# Nanobody variants against a Chlorogloeopsis fritschii phasin domain-containing protein

The starting design is a nanobody (VHH) that sits against helices of a phasin domain-containing protein from Chlorogloeopsis fritschii, making contact mainly through CDR3. All structures and binding effects here are computed estimates that experiments would have to confirm.

Target sequence: MHQISEENVHLTFKHALLAKKHGDFVVAIGKRLQKHENLMVQEYGYSIEQYGKLIQYYATQSLMYSKLLMQGHHVADFYTKAVESRMMAAKVHSMAVSIYSRAIEETIDRVSDRMCLS

Starting design: QVQLVESGGGSVQAGGSLRLSCAASGTNLPFETRGWFRQAPGKEREGVAALNRSDGYKYYADSVKGRFTVSLDNAKNTVYLQMNSLKPEDTALYYCAAILVYFYELHNEKLFVYWGQGTQVTVSA

A model of the two together, with the target as the first chain:
């Protein structure tokens, strides 16, 4: 069981807010990639947008429990749920980054193919 | 528009076998994890089996271990679920699902982006 100190409550809130911002950013990247001329990059963008929404979902759950803790509802279960939700948001963020790397590679491979054939 | 298409569902008696197939159409997306989920009437959907392409690692729900086998045919871009020693409790709508990244948790369906429409499996006593 994690210690429920005022500092830990504030850190939980700050981490949840950061996760929310990461989710918003990932959704925006996904939407921008879906406007790319390369159809494979568009599909990667779709996956990235879906994970961005999932990051937002977990971050919102973490933020909700963090706000309850900040308001003095110091229930150990709320702290655990806030941390677990934030960890899931971070895991999904890592998955989105992995897909983004593939989108960049697809763009590079396309340029290399055109240069090789010219 | 990526589409996963399941086939091979049907009715069998307890103790029988079925093989489900799931083919991807509409694109050559490099799926890393492909899996099977099922939903029995009145129950939440649950993960059944999954396979990771890069290392061949396979996951199974405890309830199907030793009876079900997941496999992949890369040439046909098709994942299979061989279901042996079927029980009435296996009766469900079976879904194929896929994602582009290595899957770490069989039971979190929210991580799966691409889904098929489902194929019914009915096992009579």
């Amino acid at each position: 069981m994690h210690q429920i100190s005022e500092e830990n409550v504030h850190l939980t809130f700050k981490h949840a807010l950061l996760a929310k911002k990461h989710g918003d950013f990932v959704v925006a990247i996904g939407k921008r990639l879906q406007k790319h001329e390369n159809l494979m990059v568009q599909e990667y963008g779709y996956s990235i947008e879906q994970y961005g929404k999932l990051i937002q979902y977990y971050a919102t759950q973490s933020l909700m429990y963090s706000k309850l803790l900040m308001q003095g509802h110091h229930v150990a279960d709320f702290y655990t749920k806030a941390v677990e939700s934030r960890m899931m948001a971070a895991k999904v963020h890592s998955m989105a980054v992995s897909i983004y790397s593939r989108a960049i590679e697809e763009t590079i491979d396309r340029v290399s193919d055109r240069m090789c054939l010219s | 528009q990526v589409q996963l298409v399941e086939s091979g569902g049907g009715s069998v008696q307890a103790g029988g076998s079925l093989r489900l197939s799931c083919a991807a159409s509409g694109t050559n997306l490099p799926f890393e994890t492909r899996g099977w989920f099922r939903q029995a009437p009145g129950k939440e959907r649950e993960g059944v089996a999954a396979l990771n392409r890069s290392d061949g690692y396979k996951y199974y729900a405890d309830s199907v271990k030793g009876r079900f086998t997941v496999s992949l045919d890369n040439a046909k871009n098709t994942v299979y679920l061989q279901m042996n020693s079927l029980k009435p409790e296996d009766t469900a709508l079976y879904y194929c699902a896929a994602i582009l990244v290595y899957f770490y948790e069989l039971h979190n369906e929210k991580l799966f982006v691409y889904w098929g429409q489902g194929t019914q499996v009915t096992v009579s006593a």

Numbering is sequential along each chain, without an antibody scheme. In CDR3, binder L100, V101 and L111 cover a hydrophobic patch formed by target Y44, M95 and I99, while K110, V113 and Y114 line the target stretch from Y46 to Y57. Binder E105 pairs with target K91, and N108 hydrogen-bonds to target Y58. Outside CDR3, binder V2 and L29 meet target E43, and P30 makes a backbone hydrogen bond to target R102.

Each trial is made on, and compared with, the best design so far, called the template.

## Trial 1: E105D

E105D shortens the CDR3 glutamate that forms a salt bridge with target K91. Computed binding goes up, and this variant becomes the template. D105 has no lasting contact with the target, but binder F103 now rests against K91. The shorter acid may leave room for the ring to lie along the lysine's hydrocarbon stem.

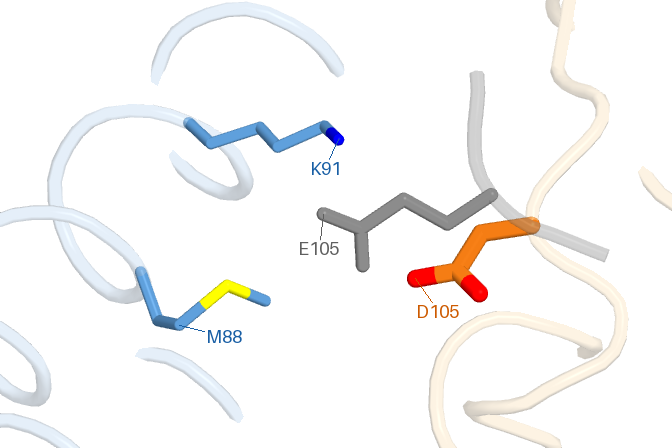
E105D beside target M88 and K91, with the old side chain in gray, the new one in orange and target residues in blue. Throughout, dashed lines are the polar contacts of just the one model drawn; the text counts only contacts that most of the models share.

## Trial 2: V101I/Y114L

V101I enlarges a valine touching target M95 and I99, while Y114L removes a ring lying against target Y46. Predicted binding is greatly reduced, so the template stays. The variant cannot be placed reliably on the target. Crowding at binder position 101 or loss of the ring could be responsible, but the pair does not separate them.

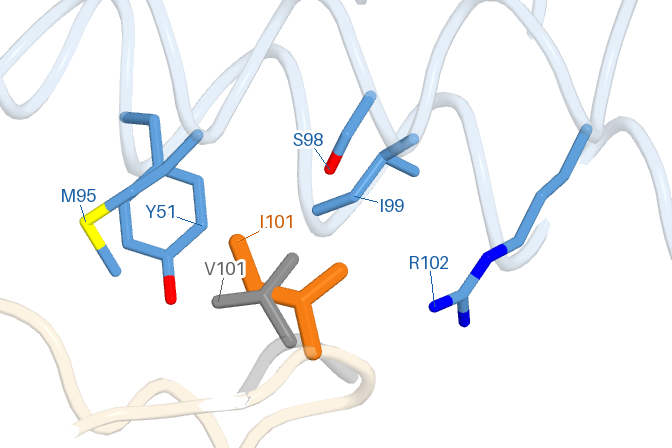
V101I, laid onto the earlier design's pose, with target Y51, M95, S98, I99 and R102.

## Trial 3: Y104D

Binder Y104, which has no consistent partner on the target, becomes aspartate. Predicted binding is essentially unchanged, and the template is kept. D104 finds no partner either. Elsewhere, binder P30 gains contact with target Y44 and F103 loses target K91, shifts that may roughly cancel.

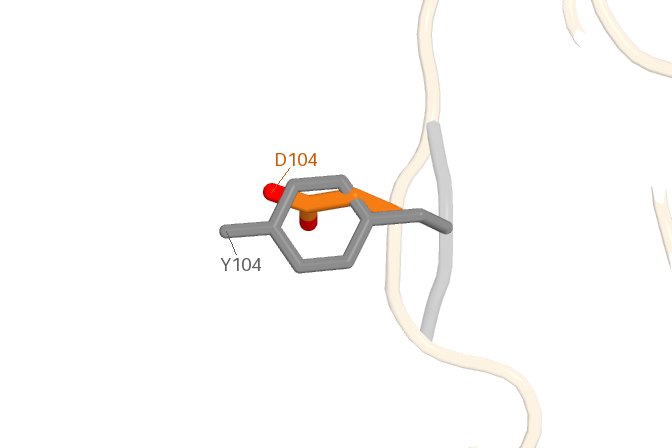
Y104D, with no target residue near enough to be drawn.

## Trial 4: V113I

V113I adds a methyl group to a side chain nestled among target Y46, Q50 and Y51. The substitution is predicted to be tolerated, with no clear gain, and is not carried forward. Isoleucine touches the same residues, although binder F103 loses target K91. Sharing valine's branch at the beta carbon probably lets it sit in much the same way.

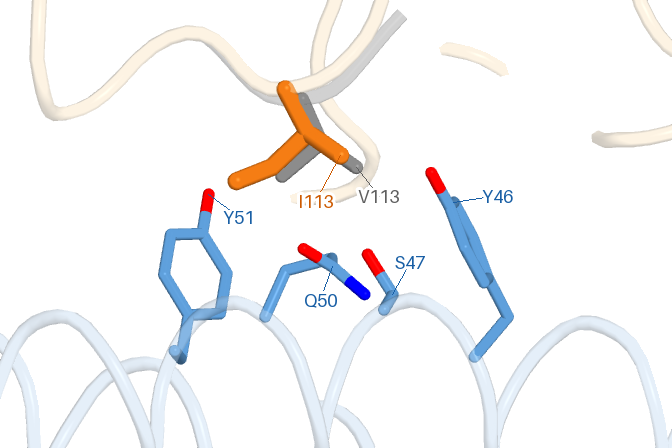
V113I among target Y46, S47, Q50 and Y51.

## Trial 5: Y114F

Y114F takes the hydroxyl off the binder ring that leans on target Y46. The variant underperforms in silico and is set aside. F114 still meets Y46 and also touches target S47. The hydroxyl, which hydrogen-bonds to S47 in the starting design, may suit this polar spot, though the template's own contacts do not explain the loss.

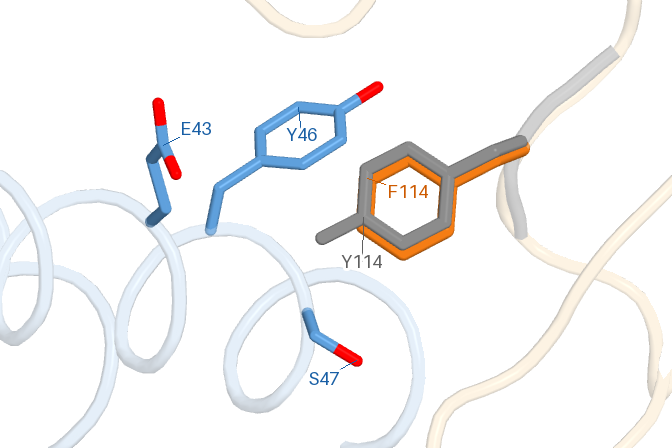
Y114F next to target E43, Y46 and S47.

## Trial 6: N108D/V113S

N108D puts a charge on the residue that hydrogen-bonds to target Y58. V113S replaces the valine against target Y46, Q50 and Y51 with a small polar residue. Computed binding goes down sharply, and neither substitution is kept. No dependable bound arrangement emerges. Losing the amide's hydrogen-bond donor or the valine's nonpolar surface could each contribute.

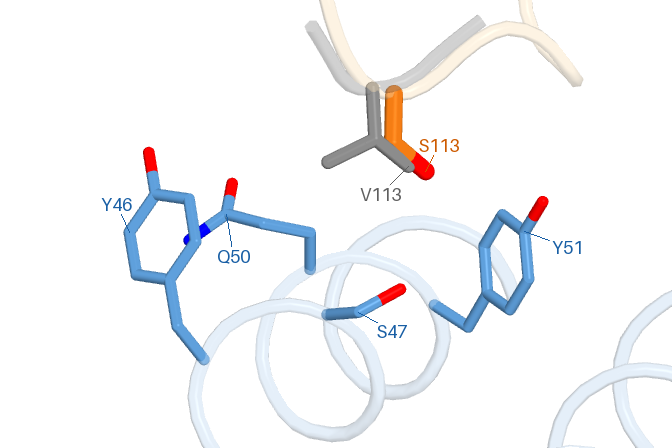
V113S with target Y46, S47, Q50 and Y51.

## Trial 7: L29E/L111E

Two binder leucines become glutamate. L29 in CDR1 touches target M40, E43 and Y44, while L111 contacts target M95 and makes a backbone hydrogen bond to target Y51. The pair performs about as well as the template in silico and is not adopted.

E29 has no stable contact, whereas E111 keeps both of the leucine's interactions and adds a salt bridge to target K91. Binder Q1 also reaches target Y46, and Y114 touches and hydrogen-bonds to target E43. These gains may offset a loss in CDR1.

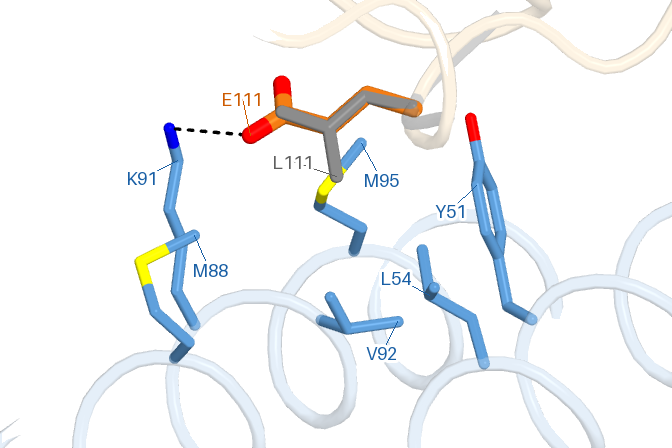
L111E surrounded by target Y51, L54, M88, K91, V92 and M95.

## Trial 8: L111G

L111G removes the side chain lying against target M95, at a residue whose backbone bonds to target Y51. This is predicted to be highly damaging, and leucine stays. Glycine only grazes target Y51 and L54, and binder F103 loses target K91. A side chain here, whether leucine or glutamate, probably both covers M95 and steadies the backbone for its hydrogen bond.

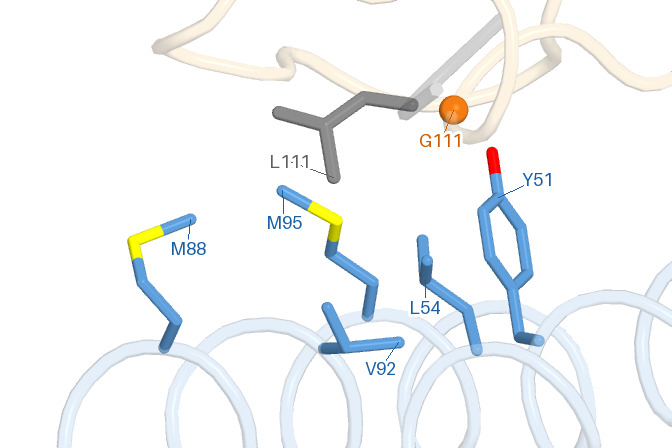
L111G with target Y51, L54, M88, V92 and M95.

## Trial 9: K110I

Binder K110 lies along target L54 and Y57, and K110I makes it shorter, branched and uncharged. Predicted binding is strongly reduced, so the substitution is dropped. I110 touches the same residues, while binder L29 loses target M40. These contacts hardly explain so large an effect; lysine's charge or flexibility may matter.

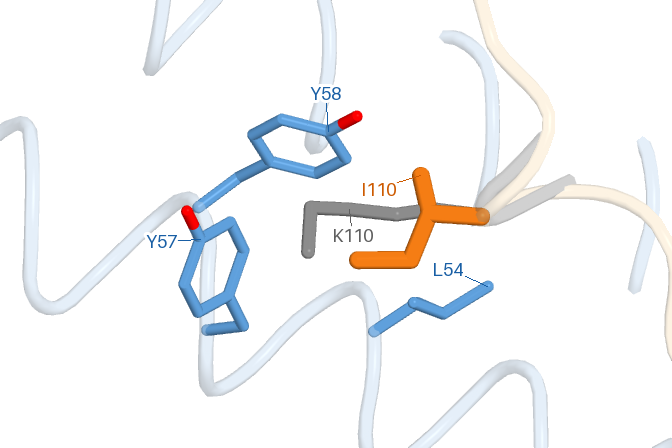
K110I facing target L54, Y57 and Y58.

## Trial 10: L100N

L100N puts a polar amide in place of a leucine that contacts target Y44 and I99 and makes a backbone hydrogen bond to target R102. The variant underperforms by a wide margin in silico and is discarded. Its position on the target is uncertain. Asparagine is likely a poor match for this hydrophobic patch, where it would shed water with little in return.

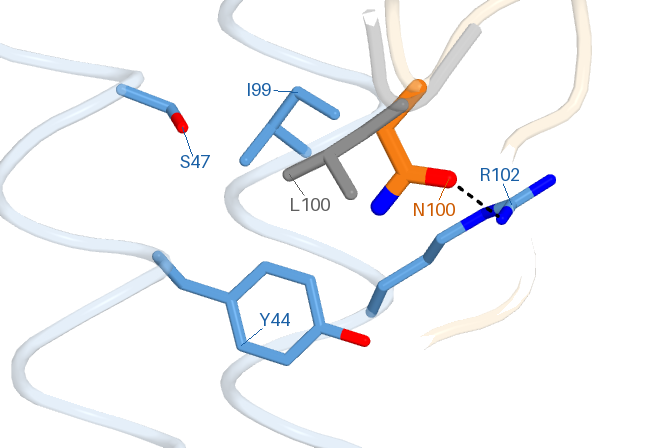
L100N near target Y44, S47, I99 and R102.

## Trial 11: F103I

F103I exchanges the binder ring resting on target K91 for a branched aliphatic side chain. Predicted binding is improved, and F103I joins E105D in the template. I103 contacts target M95 instead, and binder Y114 gains a hydrogen bond to target E43. Methionine plausibly makes a better neighbor for a nonpolar side chain than the charged lysine does.

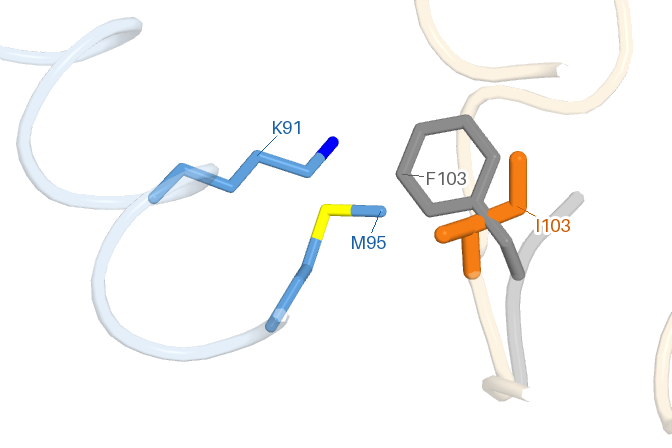
F103I beside target K91 and M95.

## Trial 12: V113L

V113L lengthens the side chain against target Y46, Q50 and Y51 and moves its branch outward. Computed binding goes down steeply, and valine is retained. L113 touches target S47, Q50 and Y51 but no longer Y46. Binder Y114 loses its bond to target E43, while L29 gains target Y44. Since isoleucine is tolerated on the previous template, shape probably matters more than size.

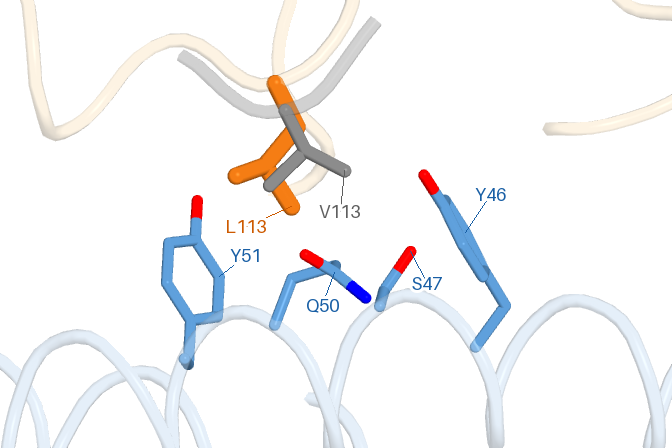
V113L among target Y46, S47, Q50 and Y51.

## Trial 13: K110W

K110W places a bulky aromatic group where lysine meets target L54 and Y57. It is predicted to be severely damaging and is left out. The modelled complex is too uncertain to assign contacts. Together with K110I, this suggests that hydrophobic bulk cannot replace a slender, flexible chain with a charged tip.

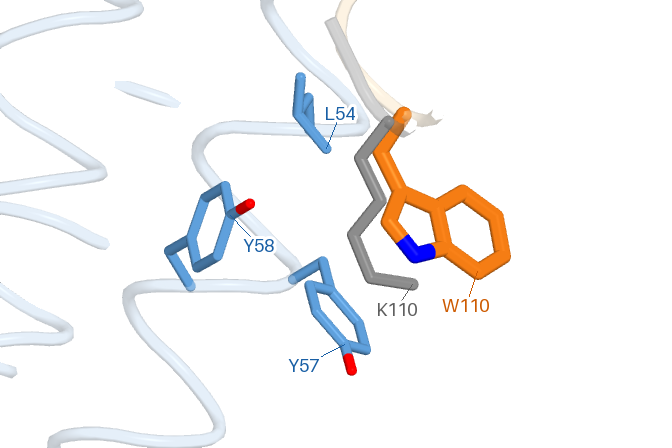
K110W with target L54, Y57 and Y58.

## Trial 14: P30F/L111I

P30F replaces a CDR1 proline that lightly brushes target M40, Y44 and R102. L111I reshapes the leucine that contacts target M95 and bonds through its backbone to target Y51. Predicted binding is reduced, and the template stands. F30 makes no persistent contact, while I111 preserves both interactions. The cost could come from losing proline's rigidity or from the altered branching at binder position 111.

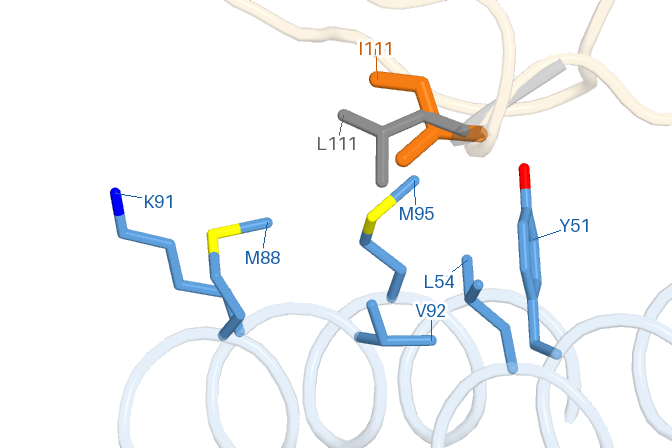
L111I with target Y51, L54, M88, K91, V92 and M95.

## Trial 15: I99A/Y104D

I99A trims binder I99, which only skims target Y51 and M95, and Y104D replaces a tyrosine that still lacks a regular partner. The pair outperforms the template in silico and is carried forward.

A99 just brushes target Y51, D104 forms a salt bridge with target K91, and binder V101 gains contact with Y51. Binder L29 loses target M40, and Y114 loses its bond to target E43. Y104D alone makes little difference in trial 3, so the smaller A99, or the I103 now present, may help the loop bring the aspartate to K91. Neither substitution can be credited separately.

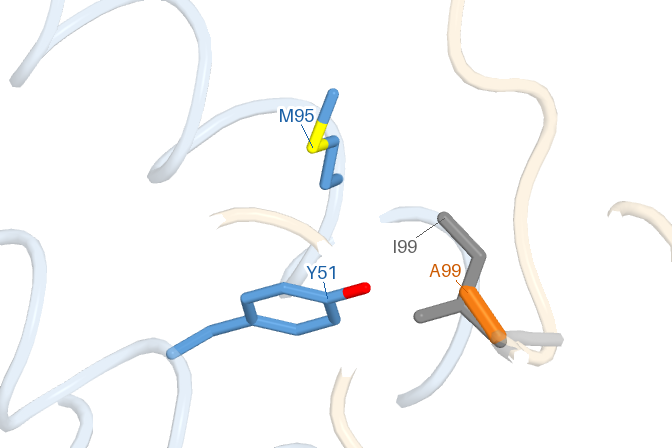
I99A near target Y51 and M95.

## Trial 16: V101F

V101F introduces a large ring where binder V101 sits against target Y51, M95 and I99. Computed binding goes down substantially, and the template keeps valine. F101 holds those contacts and adds target S98, but binder D104 loses its salt bridge to target K91. Binder Q1 and T27 newly engage target E43, and L29 meets target Y44. These scattered changes suggest that the ring pushes the nanobody into a less favorable seating.

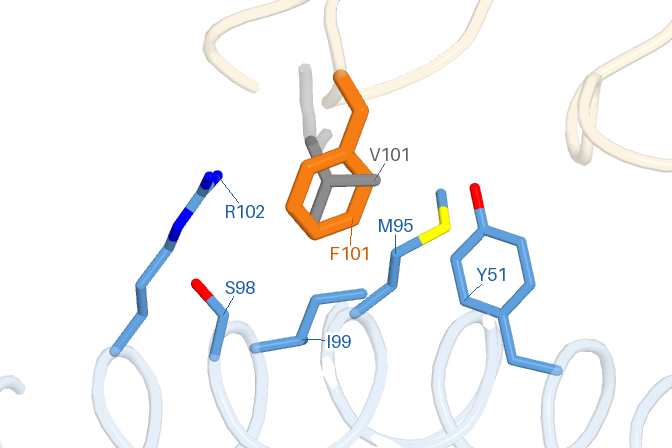
V101F against target Y51, M95, S98, I99 and R102.

## Final design: I99A/F103I/Y104D/E105D

The best design of the series is the trial 15 variant. Its predicted binding is greatly improved over the starting design, and its interface is modelled with confidence.

Final sequence: QVQLVESGGGSVQAGGSLRLSCAASGTNLPFETRGWFRQAPGKEREGVAALNRSDGYKYYADSVKGRFTVSLDNAKNTVYLQMNSLKPEDTALYYCAAALVYIDDLHNEKLFVYWGQGTQVTVSA

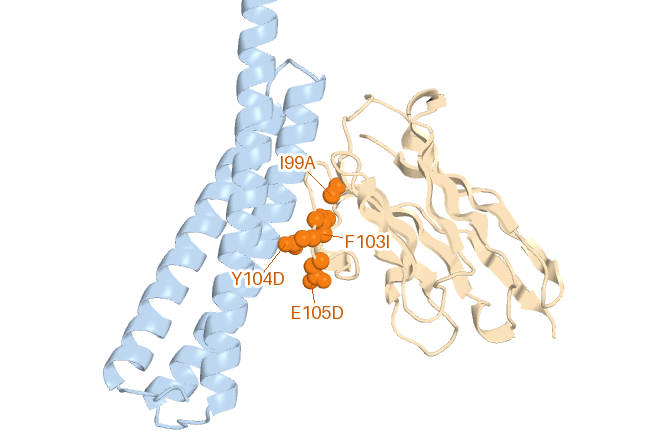
The whole final complex, with the target in pale blue, the binder in pale orange and side chains that differ from the start as orange spheres.

## What the predictions favor

Binder L100, V101, K110, L111, V113 and Y114 carry the modelled interface, supported by V2 and CDR1. Over the target's Y44, Y51, M95 and I99, the predictions favor moderately sized aliphatic residues: leucine at binder position 100, valine at 101 and leucine at 111, where glutamate is also tolerated alongside L29E. Along target Y46 to Y57, they favor lysine at 110, beta-branched valine or isoleucine at 113, and tyrosine over phenylalanine at 114. The preferred loop also has isoleucine at 103, aspartate at 105, and alanine at 99 combined with an aspartate at 104 that pairs with target K91.

The predictions argue against asparagine at binder position 100, a large ring at 101, hydrophobic replacements at 110, glycine at 111 and leucine at 113. This target appears to reward side chains of matching shape more than added bulk.